Student: What are we starting from, and how does it sit?

Tutor: A nanobody, modelled against a histidine kinase from an Actinomycetes bacterium, possibly just one domain of it.

Student: The target sequence is: MIRDIRLEVEELSTLTAELVDLATDQVQSAEQIGTVDLLALTRDVAQRARRRSGRTIDVSDGGGNSIDGFSNQLLRAVSNLVDNAIKYSPAGSSIEISVDGGSVRVRDHGPGIAEKDLPHIFERFYRSIDARSAPGSGLGLAIVADAVSRHQGTVFAANAPDGGAIVGFDLPEP

The starting binder is: QVQLVESGGGLVQPGRSLRLSCAASGYILNIGEMAWYRQAPGKQRELVASITSTGRIKYADSVKGRFTISRDNGKNTVYLQMNSLKPEDTAVYYCNVGYDAYWGQGTQVTVSS

In silico complex, binder last:
């Protein structure tokens, strides 16, 4: 009973933080656009994720140029992609991230995304039947979609042929 | 499930042109990058050209100036216009979408000397 209440409080805390992030991104639309090196940003996100999760996370450089954007919004977007990959893939499995200019791709080795869920995974509060047993509010990928939209980009998701999901975004380059 | 339908391959003389197309169908949330790869007999598969959903294009050095990639996001279709074809362009050409997620069966392009 006490353990169940603590888990529910932790879920509410996660939901509250994600709602604040979404509201903060909307208010921060007046923030100054800067030059963002997505590769450097992604390497920083990956390093932090390795420390907290113990996972093998590989970041590859596909080339390309820096983009114009809001670095804190893109940091949150990449962080949410990586957190999603960690959450829904087996412990001990690897995660591969590819950065190519304005494009970021995160590959996991989990169960993939059911075809019926693919149109909805970026919607606020959406959780598939298979994901309902895991912690989360269904806002993480919505935060990604919001940040990407503010950069005139496109989110995408696919299933890898050998299993797992590929989730990411393309941003316009200057 | 995603299906890729490639077309436009064939046998042509050096200096001529071909236009490849690849249409993706099925349950897809924004395909992302679309690409053409090729594999000649006895060689590894190599990137020929790629284009992202936002229009960022890459070409292999060997095809720059001769080949043009384009896409129609409304039809989930990628095209490869191949001009000034050479015998060394002979290969099976593969459509790839979704950053390695989905591959076509390949279409043969043969440039006869």
């Amino acid at each position: 009973m006490i353990r169940d209440i603590r888990l529910e409080v932790e879920e509410l805390s996660t939901l509250t933080a994600e709602l604040v992030d979404l509201a903060t991104d909307q208010v921060q639309s007046a923030e100054q656009i800067g030059t963002v090196d997505l590769l450097a940003l992604t390497r920083d996100v990956a390093q932090r994720a390795r420390r907290r999760s113990g996972r093998t996370i590989d970041v590859s450089d596909g080339g390309g140029n820096s983009i114009d954007g809001f670095s804190n919004q893109l940091l949150r977007a990449v962080s949410n992609l990586v957190d999603n990959a960690i959450k829904y893939s087996p412990a001990g499995s690897s995660i591969e991230i590819s950065v190519d200019g304005g494009s970021v791709r995160v590959r996991d080795h989990g169960p993939g995304i059911a075809e019926k869920d693919l149109p909805h995974i970026f919607e606020r509060f959406y959780r598939s039947i298979d994901a309902r047993s895991a912690p989360g509010s269904g806002l993480g990928l919505a935060i990604v979609a919001d940040a990407v939209s503010r950069h005139q980009g496109t989110v995408f998701a696919a299933n890898a042929p050998d299993g797992g999901a590929i989730v990411g975004f393309d941003l316009p380059e200057p | 499930q995603v299906q890729l339908v490639e077309s436009g391959g064939g046998l042509v003389q050096p200096g001529r042109s071909l236009r490849l197309s690849c249409a993706a169908s099925g349950y897809i949330l924004n395909i992302g990058e679309m690409a053409w790869y090729r594999q000649a007999p006895g060689k590894q598969r190599e990137l020929v050209a790629s284009i992202t959903s936002t229009g960022r294009i890459k070409y292999a050095d060997s095809v720059k100036g001769r080949f043009t990639i384009s896409r129609d996001n409304g039809k989930n279709t990628v095209y490869l216009q191949m001009n000034s074809l050479k015998p060394e362009d002979t290969a099976v050409y593969y459509c790839n979408v979704g950053y390695d997620a989905y591959w076509g069966q390949g279409t043969q392009v043969t440039v006869s000397s």

Tutor: Numbering is sequential along each chain, not by an antibody scheme. All structures and binding effects here are computed and would need confirming by experiment.

The binder covers target strands and neighbouring loops. In CDR1, Y27 touches target E115, L29 touches target F122, and N30 hydrogen-bonds to the backbone of target V155. CDR2 gathers around target D170, with salt bridges to target D100 and E173. In CDR3, Y99 rests on target R105 and F156, and Y102 on target A158.

Student: What about S to G at position 53 with R to N at position 56?

Tutor: S53 touches target T154 and hydrogen-bonds to D170; R56 salt-bridges target D100 and E173. The pair is predicted to strengthen binding and becomes the reference. G53 reaches target D170 through its backbone, while N56 hydrogen-bonds to the backbone of target L171 and E173. These short-range bonds may suit the site better than exposed salt bridges.

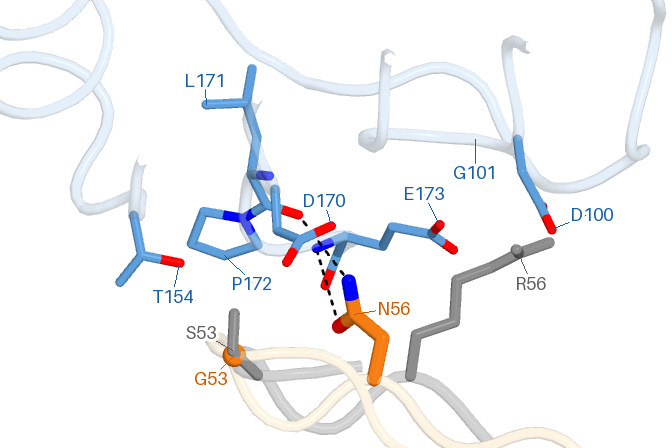
Mutations at 53 and 56 near target D170, L171 and E173, with old side chains gray, new ones orange and target residues blue. Each close-up shows one of several predicted models, with close polar atoms joined by dashes; the text goes by what most predictions agree on, which may be fewer bonds.

Student: And I to F at position 28 with T to V at position 54?

Tutor: I28 has no consistent contact. T54 lies against target G153 and D170 through P172, hydrogen-bonding to L171's backbone. Predicted binding is greatly improved, so both carry forward. F28 only grazes target L118, A157 and A158. V54 loses the hydrogen bond but adds target T154, and binder L29 gains a backbone bond with target A157. Nonpolar packing and a better-seated CDR1 may both contribute.

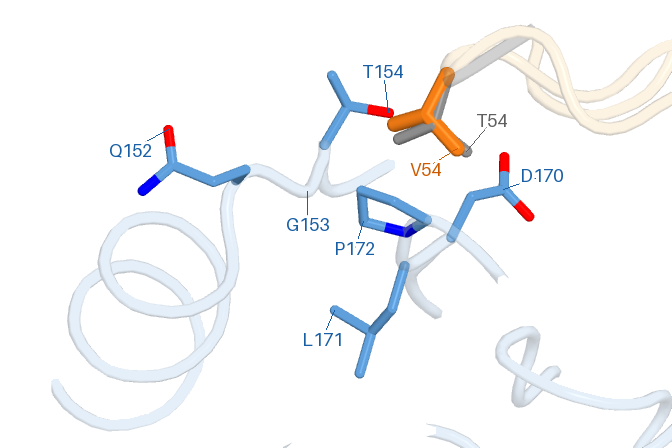
T to V at position 54, beside target G153, T154 and P172.

Student: T to R at position 52 with N to K at position 56?

Tutor: T52 rests on target D170, and N56 holds the backbone of target L171 and E173. This variant is predicted to bind far worse. No reliable pose emerges, so contacts cannot explain it, but evidently adding positive charge near an acidic patch is not enough.

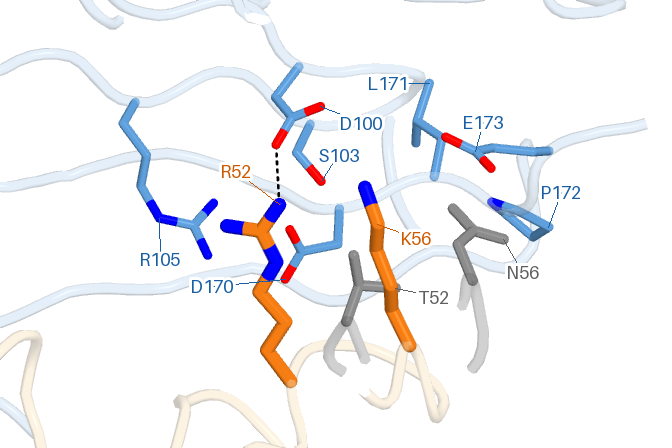
Mutations at 52 and 56, with target D100, D170 and E173.

Student: G to S at position 32?

Tutor: G32 just brushes target F156 and D170. Serine is predicted to weaken binding sharply, leaving no dependable pose. Perhaps there is no room for a side chain, or the loop needs a backbone shape that favors glycine.

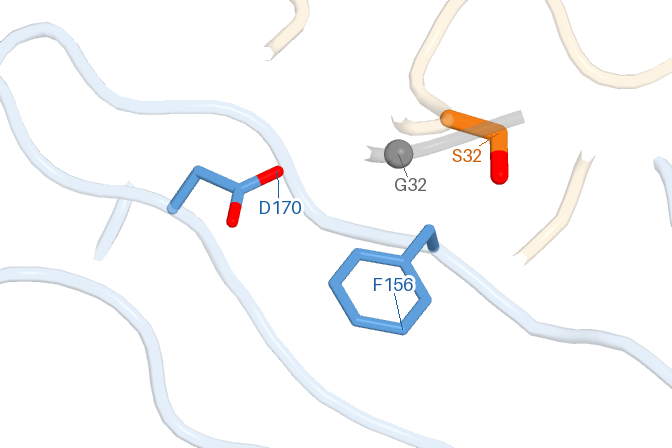
G to S at position 32, near target F156 and D170.

Student: F to M at position 28 with Y to V at position 102?

Tutor: F28 lightly touches target L118, A157 and A158; Y102 hydrogen-bonds to target N159's backbone and leans on P161. The variant comes out far behind in the prediction. M28 meets target A158 and V102 keeps P161, but the N159 bond disappears, as does binder Y99's bond to target D170. Losing either ring could be responsible.

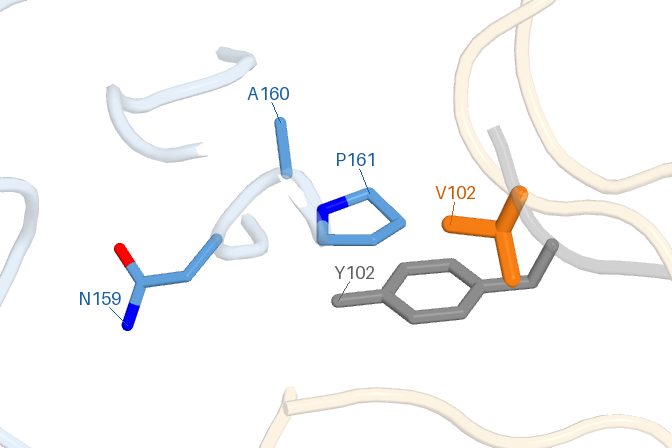
Y to V at position 102, beside target N159 and P161.

Student: T to D at position 52 with A to V at position 101?

Tutor: T52 contacts target D170, while A101 skims target P161 and I166. Predicted binding is much reduced. V101 packs against target A160, P161 and I166, but D52 puts a negative charge beside target D170. Repulsion is the likelier culprit, though neither mutation is isolated.

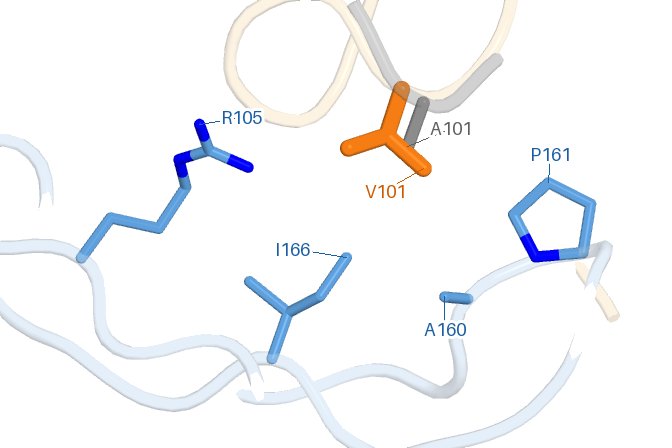
A to V at position 101, near target A160, P161 and I166.

Student: G to I at position 98 with Y to L at position 102?

Tutor: G98 has faint contact with target R105 and I166, and Y102 meets target N159 and P161. Together they are predicted to weaken binding. I98 only grazes target R105, and L102 retains P161 without the N159 bond. As with valine, the missing hydroxyl may matter.

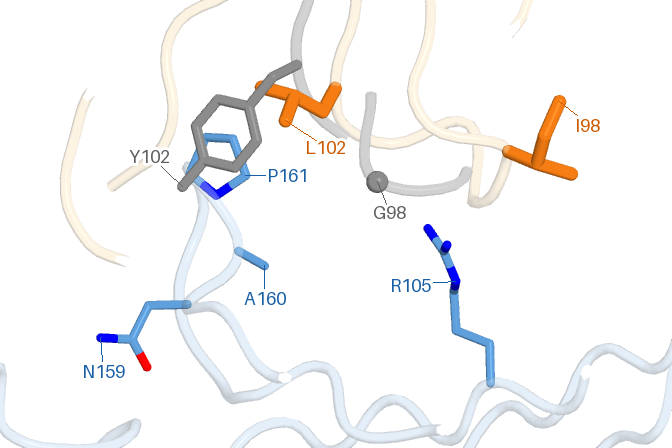
Mutations at 98 and 102, with target R105, N159 and P161.

Student: L to G at position 29 with G to N at position 32?

Tutor: L29 sits against target F122 and shares a backbone bond with A157; G32 lies near target F156 and D170. The prediction puts this variant far behind, with no trustworthy pose. Replacing G32 alone already had that effect, so the cost of losing leucine is unclear.

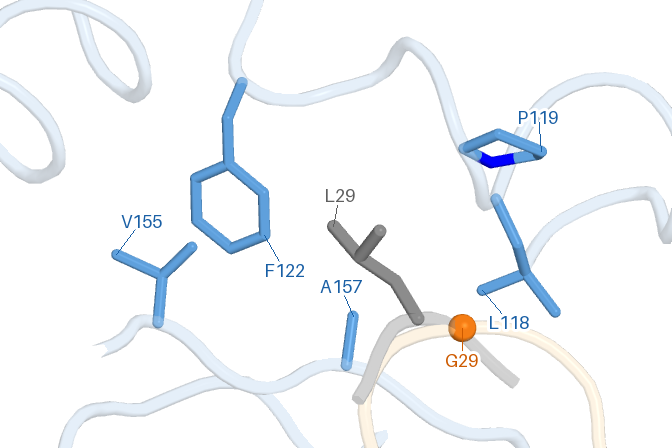
L to G at position 29, near target F122 and A157.

Student: F to L at position 28 with L to H at position 29?

Tutor: F28 grazes target L118, A157 and A158, while L29 engages target F122 and A157. This pair is predicted to bind much worse. L28 has no lasting contact, and H29 meets target P119 instead of F122 and A157. Binder G53 also loses target D170, suggesting that disturbing CDR1 unsettles CDR2.

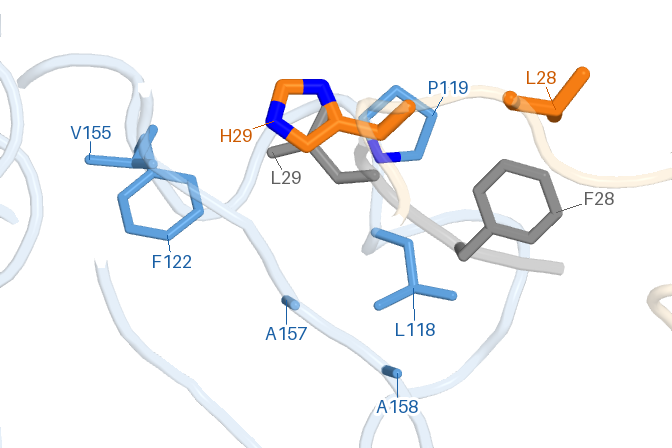
Mutations at 28 and 29, with target P119, F122 and A157.

Student: G to L at position 98, alone?

Tutor: G98 scarcely reaches target R105 and I166. Leucine comes out ahead in the prediction and joins the reference. It packs against target F156 and A158, probably covering nonpolar surface that glycine leaves open.

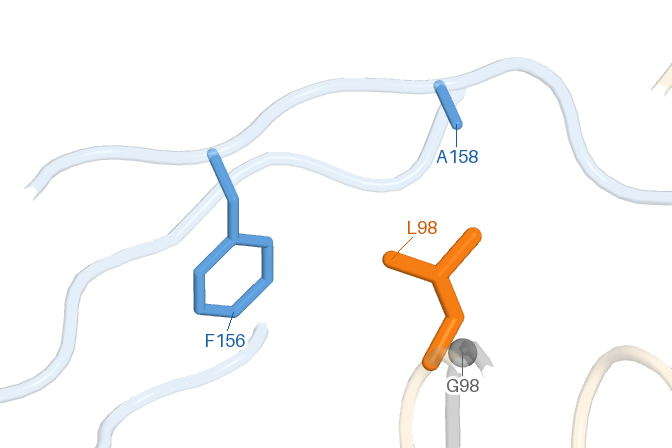
G to L at position 98, beside target F156 and A158.

Student: N to K at position 56, alone?

Tutor: N56 bonds to the backbone of target L171 and E173 and touches P172. Predicted binding is reduced. K56 forms salt bridges with target D100 and E173 but gives up those backbone bonds. Exposed charges compete with water, and lysine is flexible, which may make this a poor trade.

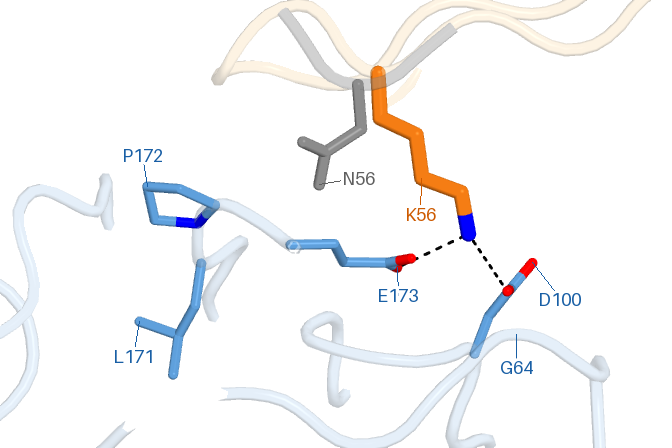
N to K at position 56, near target D100, L171 and E173.

Student: A to F at position 101?

Tutor: A101 lightly contacts target R105, P161 and I166. Predicted binding is essentially unchanged, so alanine stays. F101 packs against those residues plus target R107 and A160, but binder L98 loses target F156. The gain and loss may cancel.

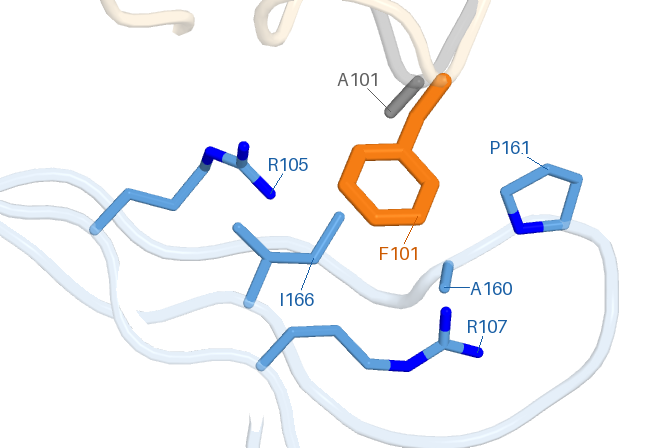
A to F at position 101, among target R105, R107, P161 and I166.

Student: F to I at position 28 with N to R at position 56?

Tutor: F28 brushes target L118, A157 and A158; N56 holds target L171 and E173. The combination is predicted to weaken binding greatly. I28 touches target A158, and R56 salt-bridges target D100 and E173 and hydrogen-bonds to S103. However, binder V54 loses target T154, and binder L98 loses target A158. Again, salt bridges seem not to compensate for lost fit.

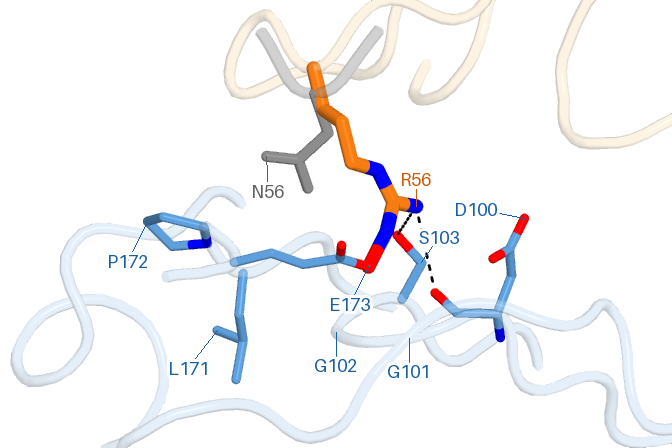
N to R at position 56, with target D100, S103 and E173.

Student: L to R at position 98?

Tutor: L98 covers target F156 and A158. Arginine is predicted to bind far worse. It abandons that patch and only skims target R105, so lost nonpolar packing is the probable cause, perhaps compounded by like charges.

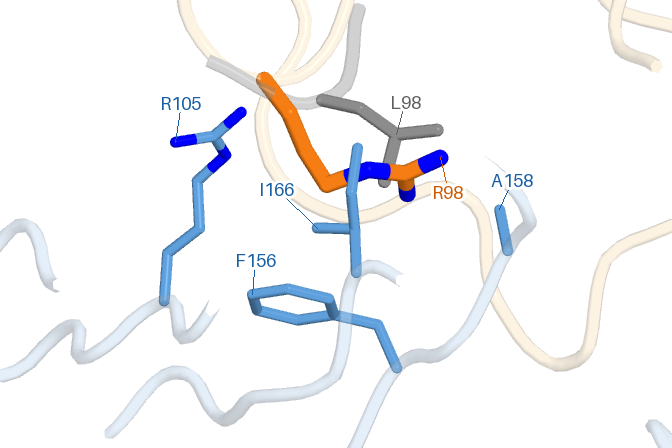
L to R at position 98, near target R105, F156 and A158.

Student: Y to F at position 27 with F to D at position 28?

Tutor: Y27 rests on target E115, and F28 grazes target L118, A157 and A158. Predicted binding is sharply reduced. F27 makes no stable contact, and D28 meets target P119. Binder L29 and N30 lose their bonds to the target backbone, suggesting CDR1 has slipped.

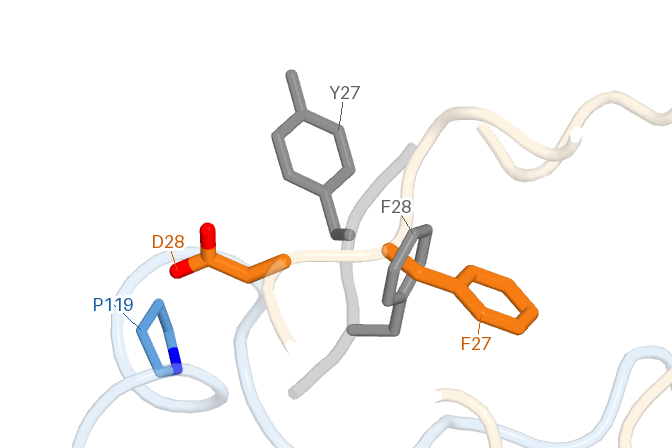
Mutations at 27 and 28 near target P119, with the old binder laid onto the new pose.

Student: L to I at position 98 with Y to W at position 99?

Tutor: L98 contacts target F156 and A158. Y99 hydrogen-bonds to target S103 and D170 and packs against R105 and F156. The variant comes out about level in the prediction, so the reference stays. I98 meets target I166, W99 lies on target S98 and R105, and binder E33 gains a salt bridge with target R105. The new contacts may offset the lost ones.

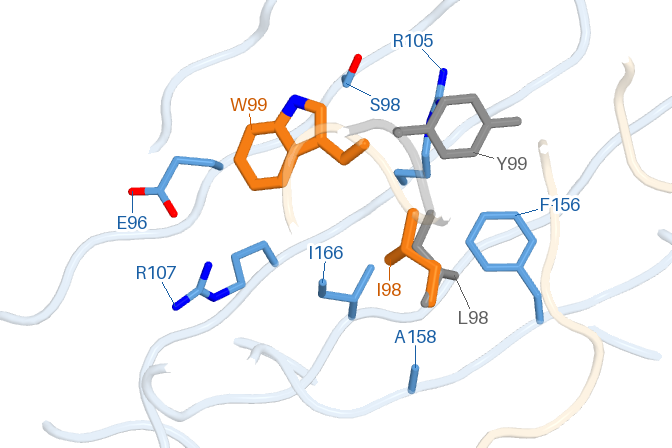
Mutations at 98 and 99, with target S98, R105, F156 and I166.

Student: Which design is best overall?

Tutor: The one carrying F28, G53, V54, N56 and L98, which is predicted to bind far better than the start, with a confidently modelled interface.

Its sequence is: QVQLVESGGGLVQPGRSLRLSCAASGYFLNIGEMAWYRQAPGKQRELVASITGVGNIKYADSVKGRFTISRDNGKNTVYLQMNSLKPEDTAVYYCNVLYDAYWGQGTQVTVSS

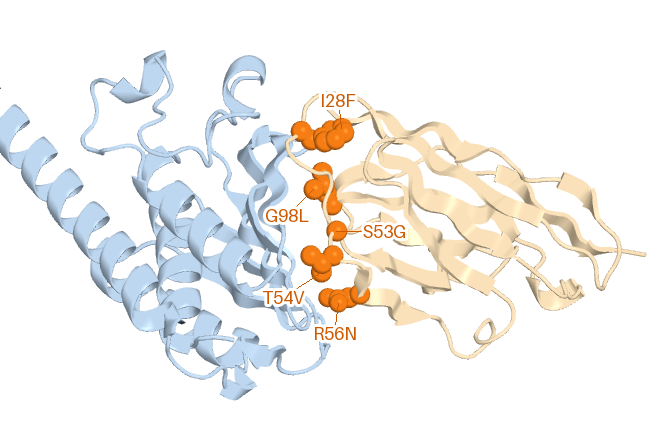
The final complex, target pale blue and binder pale orange, with side chains that differ from the start as orange spheres.

Student: So what does this target want from a binder?

Tutor: The predictions favor nonpolar packing combined with hydrogen bonds to the target's backbone. In CDR1, that means L29 against target F122 and A157, N30 bonded to target V155, and glycine at 32. Y27 and F28 seem worth keeping, although they change only in paired mutations and F28's light contacts do not explain its apparent value.

In CDR2, the predictions favor small, uncharged residues at 52 and 53 beside target D170, valine at 54 near target P172, and asparagine at 56 for the backbone of target L171 and E173. In CDR3, they favor leucine at 98 over target F156 and A158, an aromatic ring at 99 against target R105, and tyrosine at 102 for target N159. Extra bulk at 101 brings no predicted gain.

They disfavor replacing G32, placing charge at 52 or 98, and trading the backbone bonds of N56 for salt bridges.